# Side-chain replacements in a minibinder against 8-oxo-dGTP diphosphatase

The target was 8-oxo-dGTP diphosphatase from Sporomusa, or possibly one domain of it. Its site comprised a β-strand available for backbone pairing and a neighbouring, partly hydrophobic surface of strands and helices.

Target sequence: MKEVVAGLIKKNNKLLITRRTFPPELNGKWEFPGGKIEKNETPQQGLEREIFEELSMRVCAREHFMSVRHQHSRGPINLLFYWAEWVEGDAVLTDHDMFAWVDIHELNQYDLAPADAAVAQSLQIVSE

Starting minibinder, 79 residues: SDETMEGENGLKVTLSKDGNLEISYKDMLTLTMTKDDFKTDAKVLGGDVDDEEVLDKAFKKYAKSSVYISDLLAKELQQ

Computed backbone of the complex, before any changes:
Amino acid sequence: MKEVVAGLIKKNNKLLITRRTFPPELNGKWEFPGGKIEKNETPQQGLEREIFEELSMRVCAREHFMSVRHQHSRGPINLLFYWAEWVEGDAVLTDHDMFAWVDIHELNQYDLAPADAAVAQSLQIVSE
Amino acid sequence: SDETMEGENGLKVTLSKDGNLEISYKDMLTLTMTKDDFKTDAKVLGGDVDDEEVLDKAFKKYAKSSVYISDLLAKELQQ
């Protein structure tokens, strides 16, 4: 089973989401950014590395928020969502075509990928 | 011991006696949050939850509210 980490990256009480350009079935879907966890790293280390590689941004990973197991057409994926704090850097888009810093209560205005939509709904419920 | 609540569109919420919350939509998507995760999440989102009884109540309320995870998720999963 593939393990992926994604970050709930906070800056000024807003969260970072990015819009995908691939694969074709996810083109235009928004997500919390992250990537695959490599063999010799913790989820937090993987998140910090992936965010720097993808967005040229430094973040400090914190605690686990929740996990999502998703039966994807390409096989099951275990997504680990972690809190993170923005440290420095503006997002530099490479594989994504847009980004946004979004208040939790406004996340439902974005066309999030299925797993990320579920996480966004959980965030809104926990915040109440 | 375990409590299961069903929502619309095949959504299930299970609160285990051990404190794990599981939210599932059929066989496609399963979300898990532990009680420790919830405690941390509540603090991050602006709460200061010091009392274990208050925390337990809030977690159970969150579990019950989770059956309303929206039709948006059902739409996304039926592509």

All structures and binding outcomes were computational estimates, and none was measured.

In the starting model, M28, T30 and T32 of the binder's fourth strand formed backbone hydrogen bonds with target Q71, R69 and S67. The intervening side chains and both binder helices supplied packing. Each design was made from, and compared with, the best one so far, called the reference.

## 1. L31→I

The L31→I mutant showed diminished predicted binding. In the reference, this strand leucine lay against target M66, V68 and A118, whereas the variant could not be placed reliably. Isoleucine is equally hydrophobic, but its branch next to the backbone may have fitted poorly.

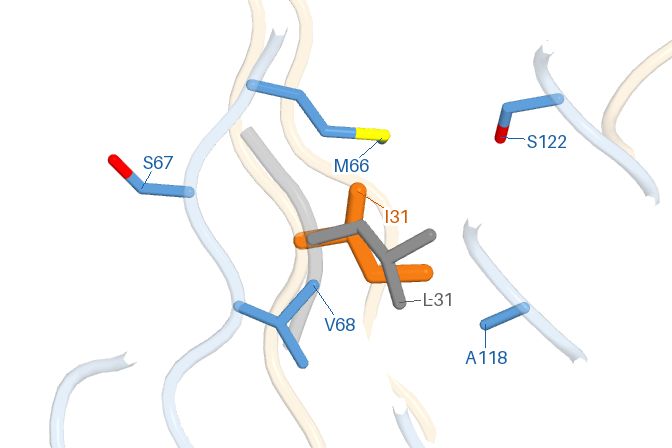
L31→I is shown with the old side chain in gray, the new one in orange, and target M66, S67, V68, A118 and S122 in blue. These views use one predicted model apiece and draw its polar contacts as dashes; the text follows the consensus of the predictions, so the two can differ.

## 2. D37→Y and Y62→I

The variant with D37→Y and Y62→I was predicted to bind less strongly than the reference. Binder D37, in the first helix, had hydrogen-bonded to target H64, and binder Y62, in the second, had rested on target I125 and V126. No dependable complex emerged, and neither replacement could be blamed individually.

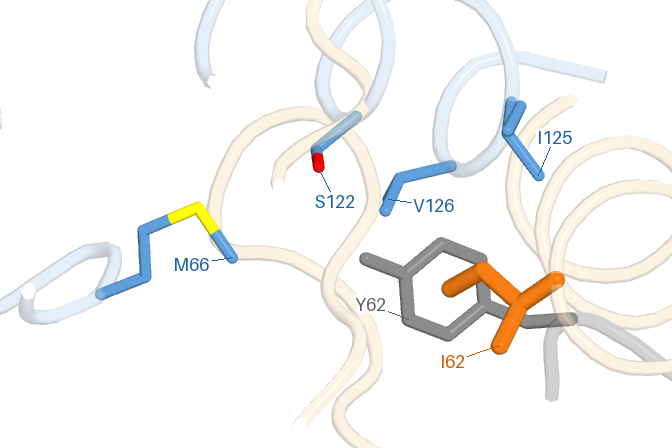
Y62→I is overlaid on the reference pose beside target M66, S122, I125 and V126.

## 3. L29→R and Y62→F

Checked in silico, L29→R with Y62→F looked like a downgrade. Binder L29 had extended from the strand to target H70 and A115, while binder Y62 met target I125 and V126. The variant's placement was uncertain. Partly burying a charged arginine could have been costly, but this design did not separate the replacements.

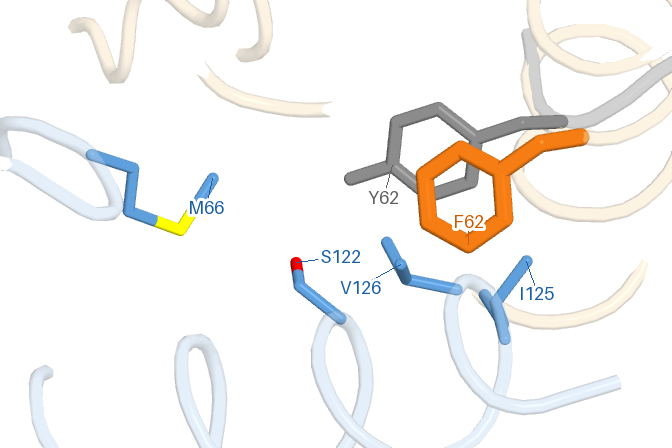
Y62→F is overlaid on the reference pose near target M66, S122, I125 and V126.

## 4. L31→M

Within the binder, L31→M left predicted affinity about the same, and the reference was kept. Methionine touched target M66, V68 and A118 just as leucine had, suggesting that its flexible chain adapted to the same space.

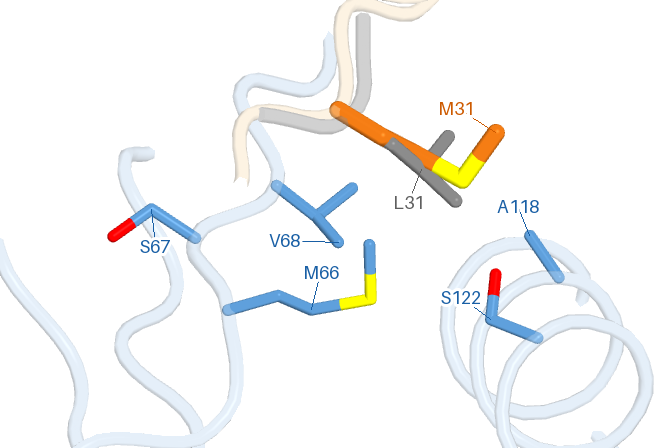
L31→M is shown with target M66, S67, V68, A118 and S122.

## 5. M33→E

Predicted affinity for M33→E was compromised. Binder M33, on the pairing strand, had nestled against target F65 and M66, and the variant yielded no trustworthy arrangement. A carboxylate probably suited these nonpolar neighbours poorly.

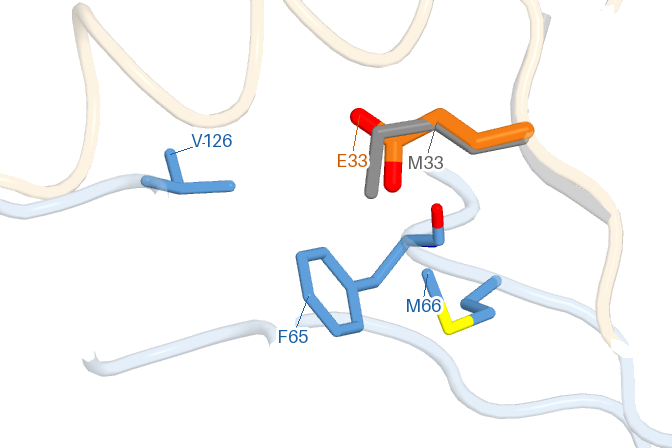
M33→E is shown with target F65, M66 and V126.

## 6. L29→M

For the L29→M variant, computed binding strength grew, and it became the reference. Methionine kept leucine's contacts with target H70 and A115 and added target V68 and P114, plausibly because a longer, uncharged chain could cover more of this surface. In the second helix, binder L72 gained contact with target A117, while binder L73 lost target A118.

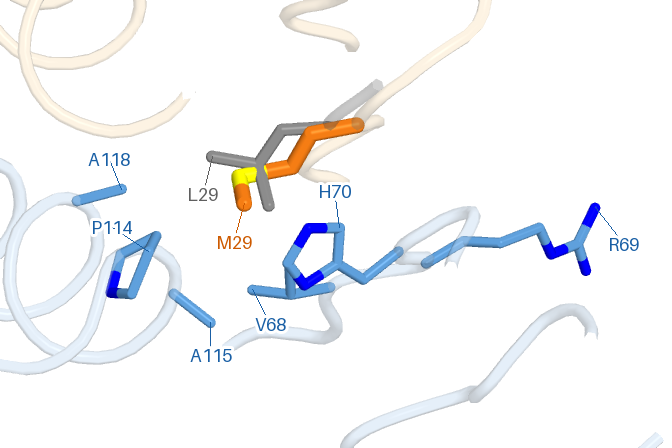
L29→M is shown with target V68, H70, P114 and A115 among its neighbours.

## 7. M33→V

The M33→V mutant showed greatly diminished predicted binding. Methionine had contacted target F65 and M66, but valine gave no reliable complex. Since both glutamate and valine fared worse, the position appeared to need reach as well as nonpolar character.

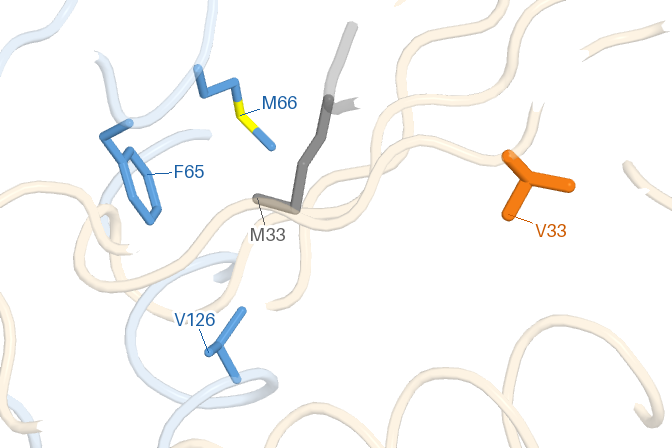
M33→V is overlaid on the reference pose beside target F65, M66 and V126.

## 8. L31→F

The L31→F variant seemed, in the model, to bind less strongly than the reference. Phenylalanine retained leucine's contacts with target M66, V68 and A118, but binder M29 lost its contact with target V68. The rigid ring may have crowded a space that accommodated leucine or methionine.

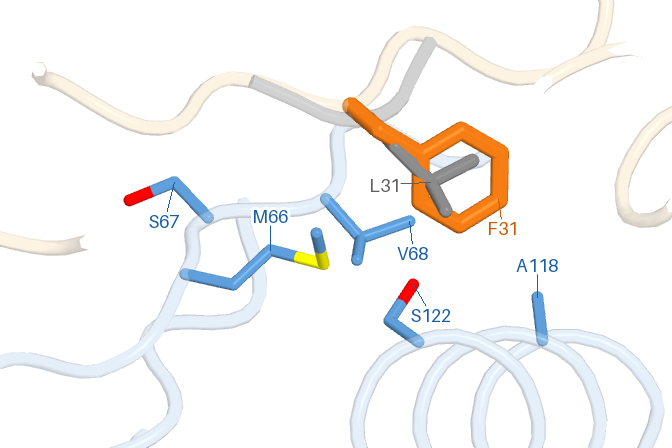
L31→F is shown with target M66, S67, V68, A118 and S122.

## 9. D37→E and Y62→F

Evaluated computationally, D37→E with Y62→F looked like an upgrade, and both were carried forward. Binder E37 kept the hydrogen bond to target H64 but lost aspartate's contact with target F65. Binder F62 stayed on target I125 and V126, giving up the hydrogen bond and packing that tyrosine had made with target S122 in the reference. Binder L73 regained target A118. These contacts alone did not explain the gain.

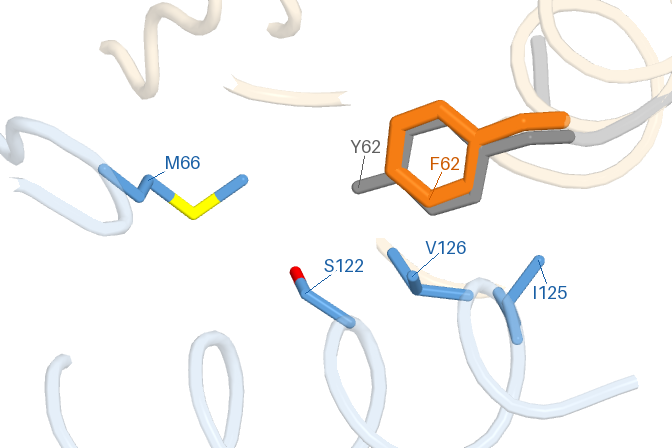
Y62→F is shown with target M66, S122, I125 and V126.

## 10. E37→D

The E37→D reversion did not appreciably alter predicted affinity, so the reference kept glutamate. Both acids hydrogen-bonded to target H64, and aspartate also touched target F65. This pointed to Y62→F as the source of the preceding gain, perhaps because a ring without a hydroxyl better suited the nonpolar patch. By extension, L29→R was the likelier liability in design 3.

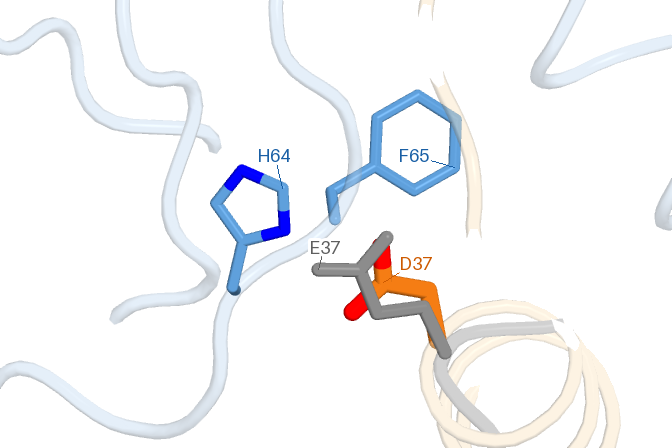
E37→D is shown with target H64 and F65.

## 11. L45→A

Modelled affinity for L45→A was severely compromised. From the first helix, leucine had spanned target W83, V126 and S127, whereas the alanine variant found no convincing position. A methyl group was probably too short to bridge the target's strand and helix.

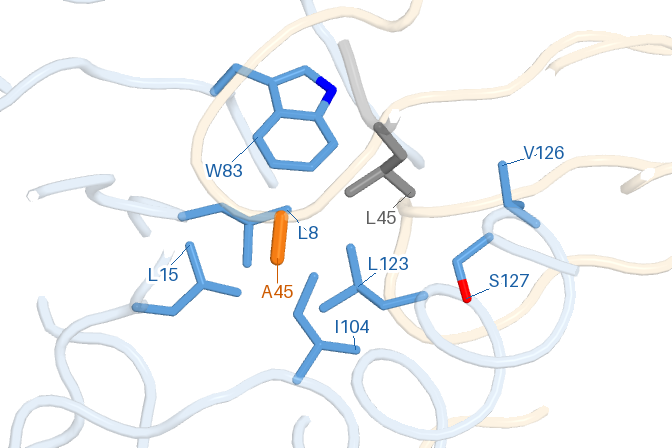
L45→A is overlaid on the reference pose amid target residues including W83, L123, V126 and S127.

## 12. T32→V and L77→H

For the variant with T32→V and L77→H, expected binding strength shrank. Valine preserved the strand's backbone hydrogen bond to target S67. In the second helix, binder L77 had only grazed target H70 and P114, and histidine made no lasting contact. Binder L73 also lost target A118. Looser helix packing was a possible cause, although neither replacement was tested alone.

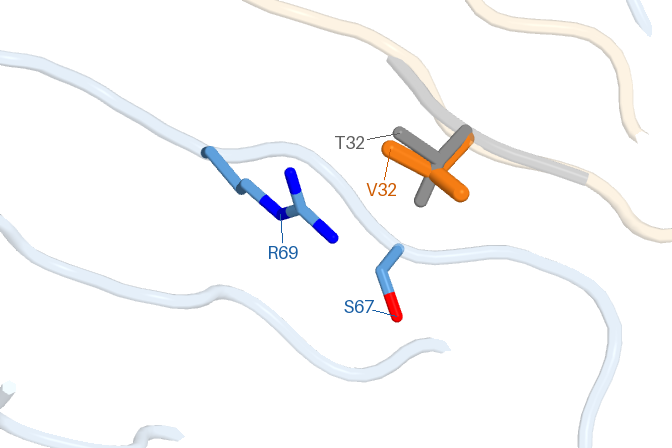
T32→V is shown with target S67 and R69.

## 13. F38→E

The F38→E mutant showed sharply diminished predicted binding. This first-helix phenylalanine had leaned on target V126, and the variant's binding geometry was unresolved. Exchanging the ring for a charge likely disrupted hydrophobic packing there, and possibly within the binder itself.

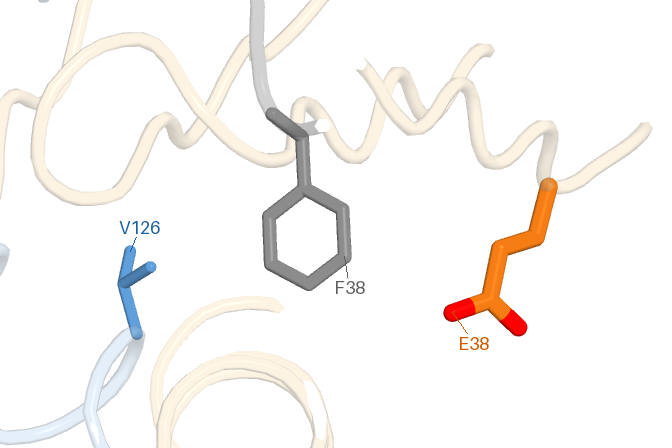
F38→E is overlaid on the reference pose beside target V126.

## 14. L31→M

On the updated reference, the L31→M variant was predicted to bind about as strongly, and leucine was retained. Both side chains again contacted target M66, V68 and A118, so tolerance for methionine held in both backgrounds.

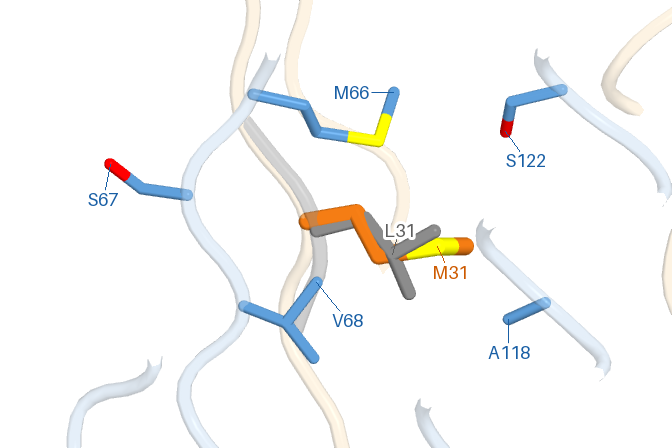
L31→M is shown beside target M66, S67, V68, A118 and S122.

## 15. D41→P

Tested in silico, D41→P looked like a step down. Aspartate, in the first helix, had touched target F65 and hydrogen-bonded to target W83. Proline contacted target F65, W83 and V126 without that bond, and binder V44 and L45 both lost their packing against target W83. The missing bond, distortion of the helix by proline, or both could have been responsible.

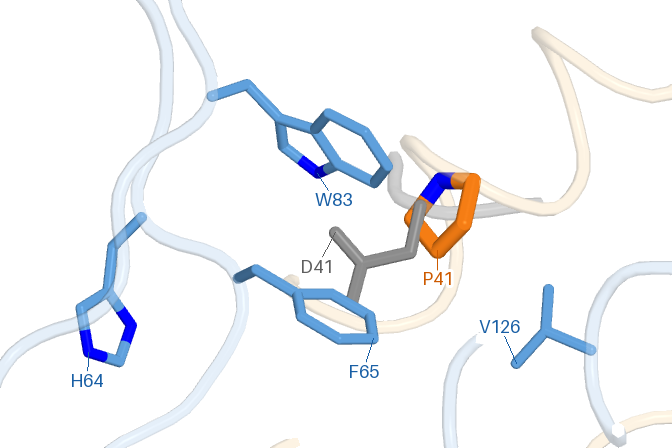
D41→P is shown with target H64, F65, W83 and V126.

## 16. I69→L

Within the binder, I69→L greatly increased predicted affinity and was adopted. In the reference, this second-helix isoleucine had only brushed target Q121, whereas leucine packed against it. Binder E76 gained contact with target A117, and binder L73 lost target A118. Leucine branches farther from the backbone and favors helices more, which may have seated this helix better.

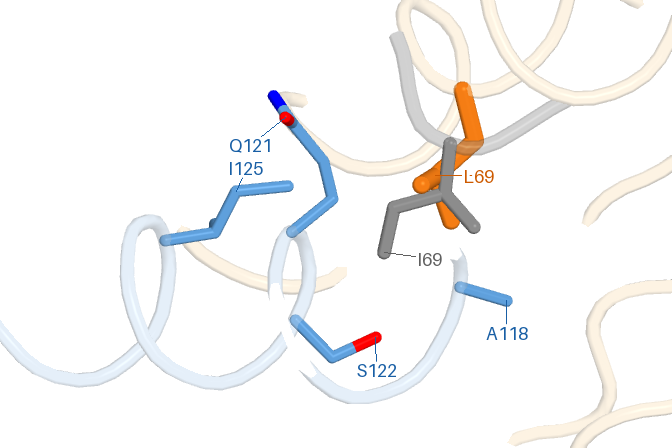
I69→L is shown with target A118, Q121, S122 and I125.

## Final design and interface preferences

Design 16 was the best overall. It carried L29→M, D37→E, Y62→F and I69→L, had a confidently modelled interface, and was predicted to bind far better than the starting design.

Final sequence: SDETMEGENGLKVTLSKDGNLEISYKDMMTLTMTKDEFKTDAKVLGGDVDDEEVLDKAFKKFAKSSVYLSDLLAKELQQ

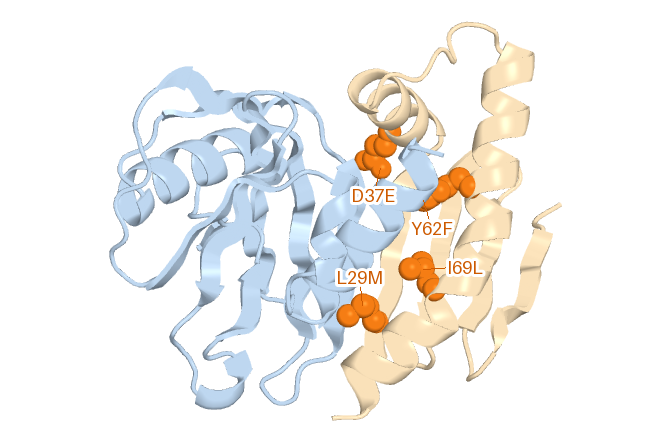
The final complex is shown with the target in pale blue, the binder in pale orange, and side chains that differ from the start as orange spheres.

The predictions favored a binder strand paired with target S67, R69 and Q71 and bearing well-fitted nonpolar side chains. These were methionine at binder position 29 against target V68, H70, P114 and A115, leucine or methionine at 31 against target M66, and methionine at 33 against target F65 and M66.

In the helices, they favored large hydrophobic residues, binder F38, L45 and F62, around target V126, and leucine at binder position 69 against target Q121. Polar contacts came from binder D41 to target W83 and from either acid at binder position 37 to target H64.

Within the binder, the predictions disfavored glutamate at 33 or 38, shortened side chains at 33 or 45, isoleucine or phenylalanine at 31, proline at 41 and, less certainly, arginine at 29. Shape mattered alongside hydrophobicity, since leucine was favored over its isomer isoleucine at both 31 and 69.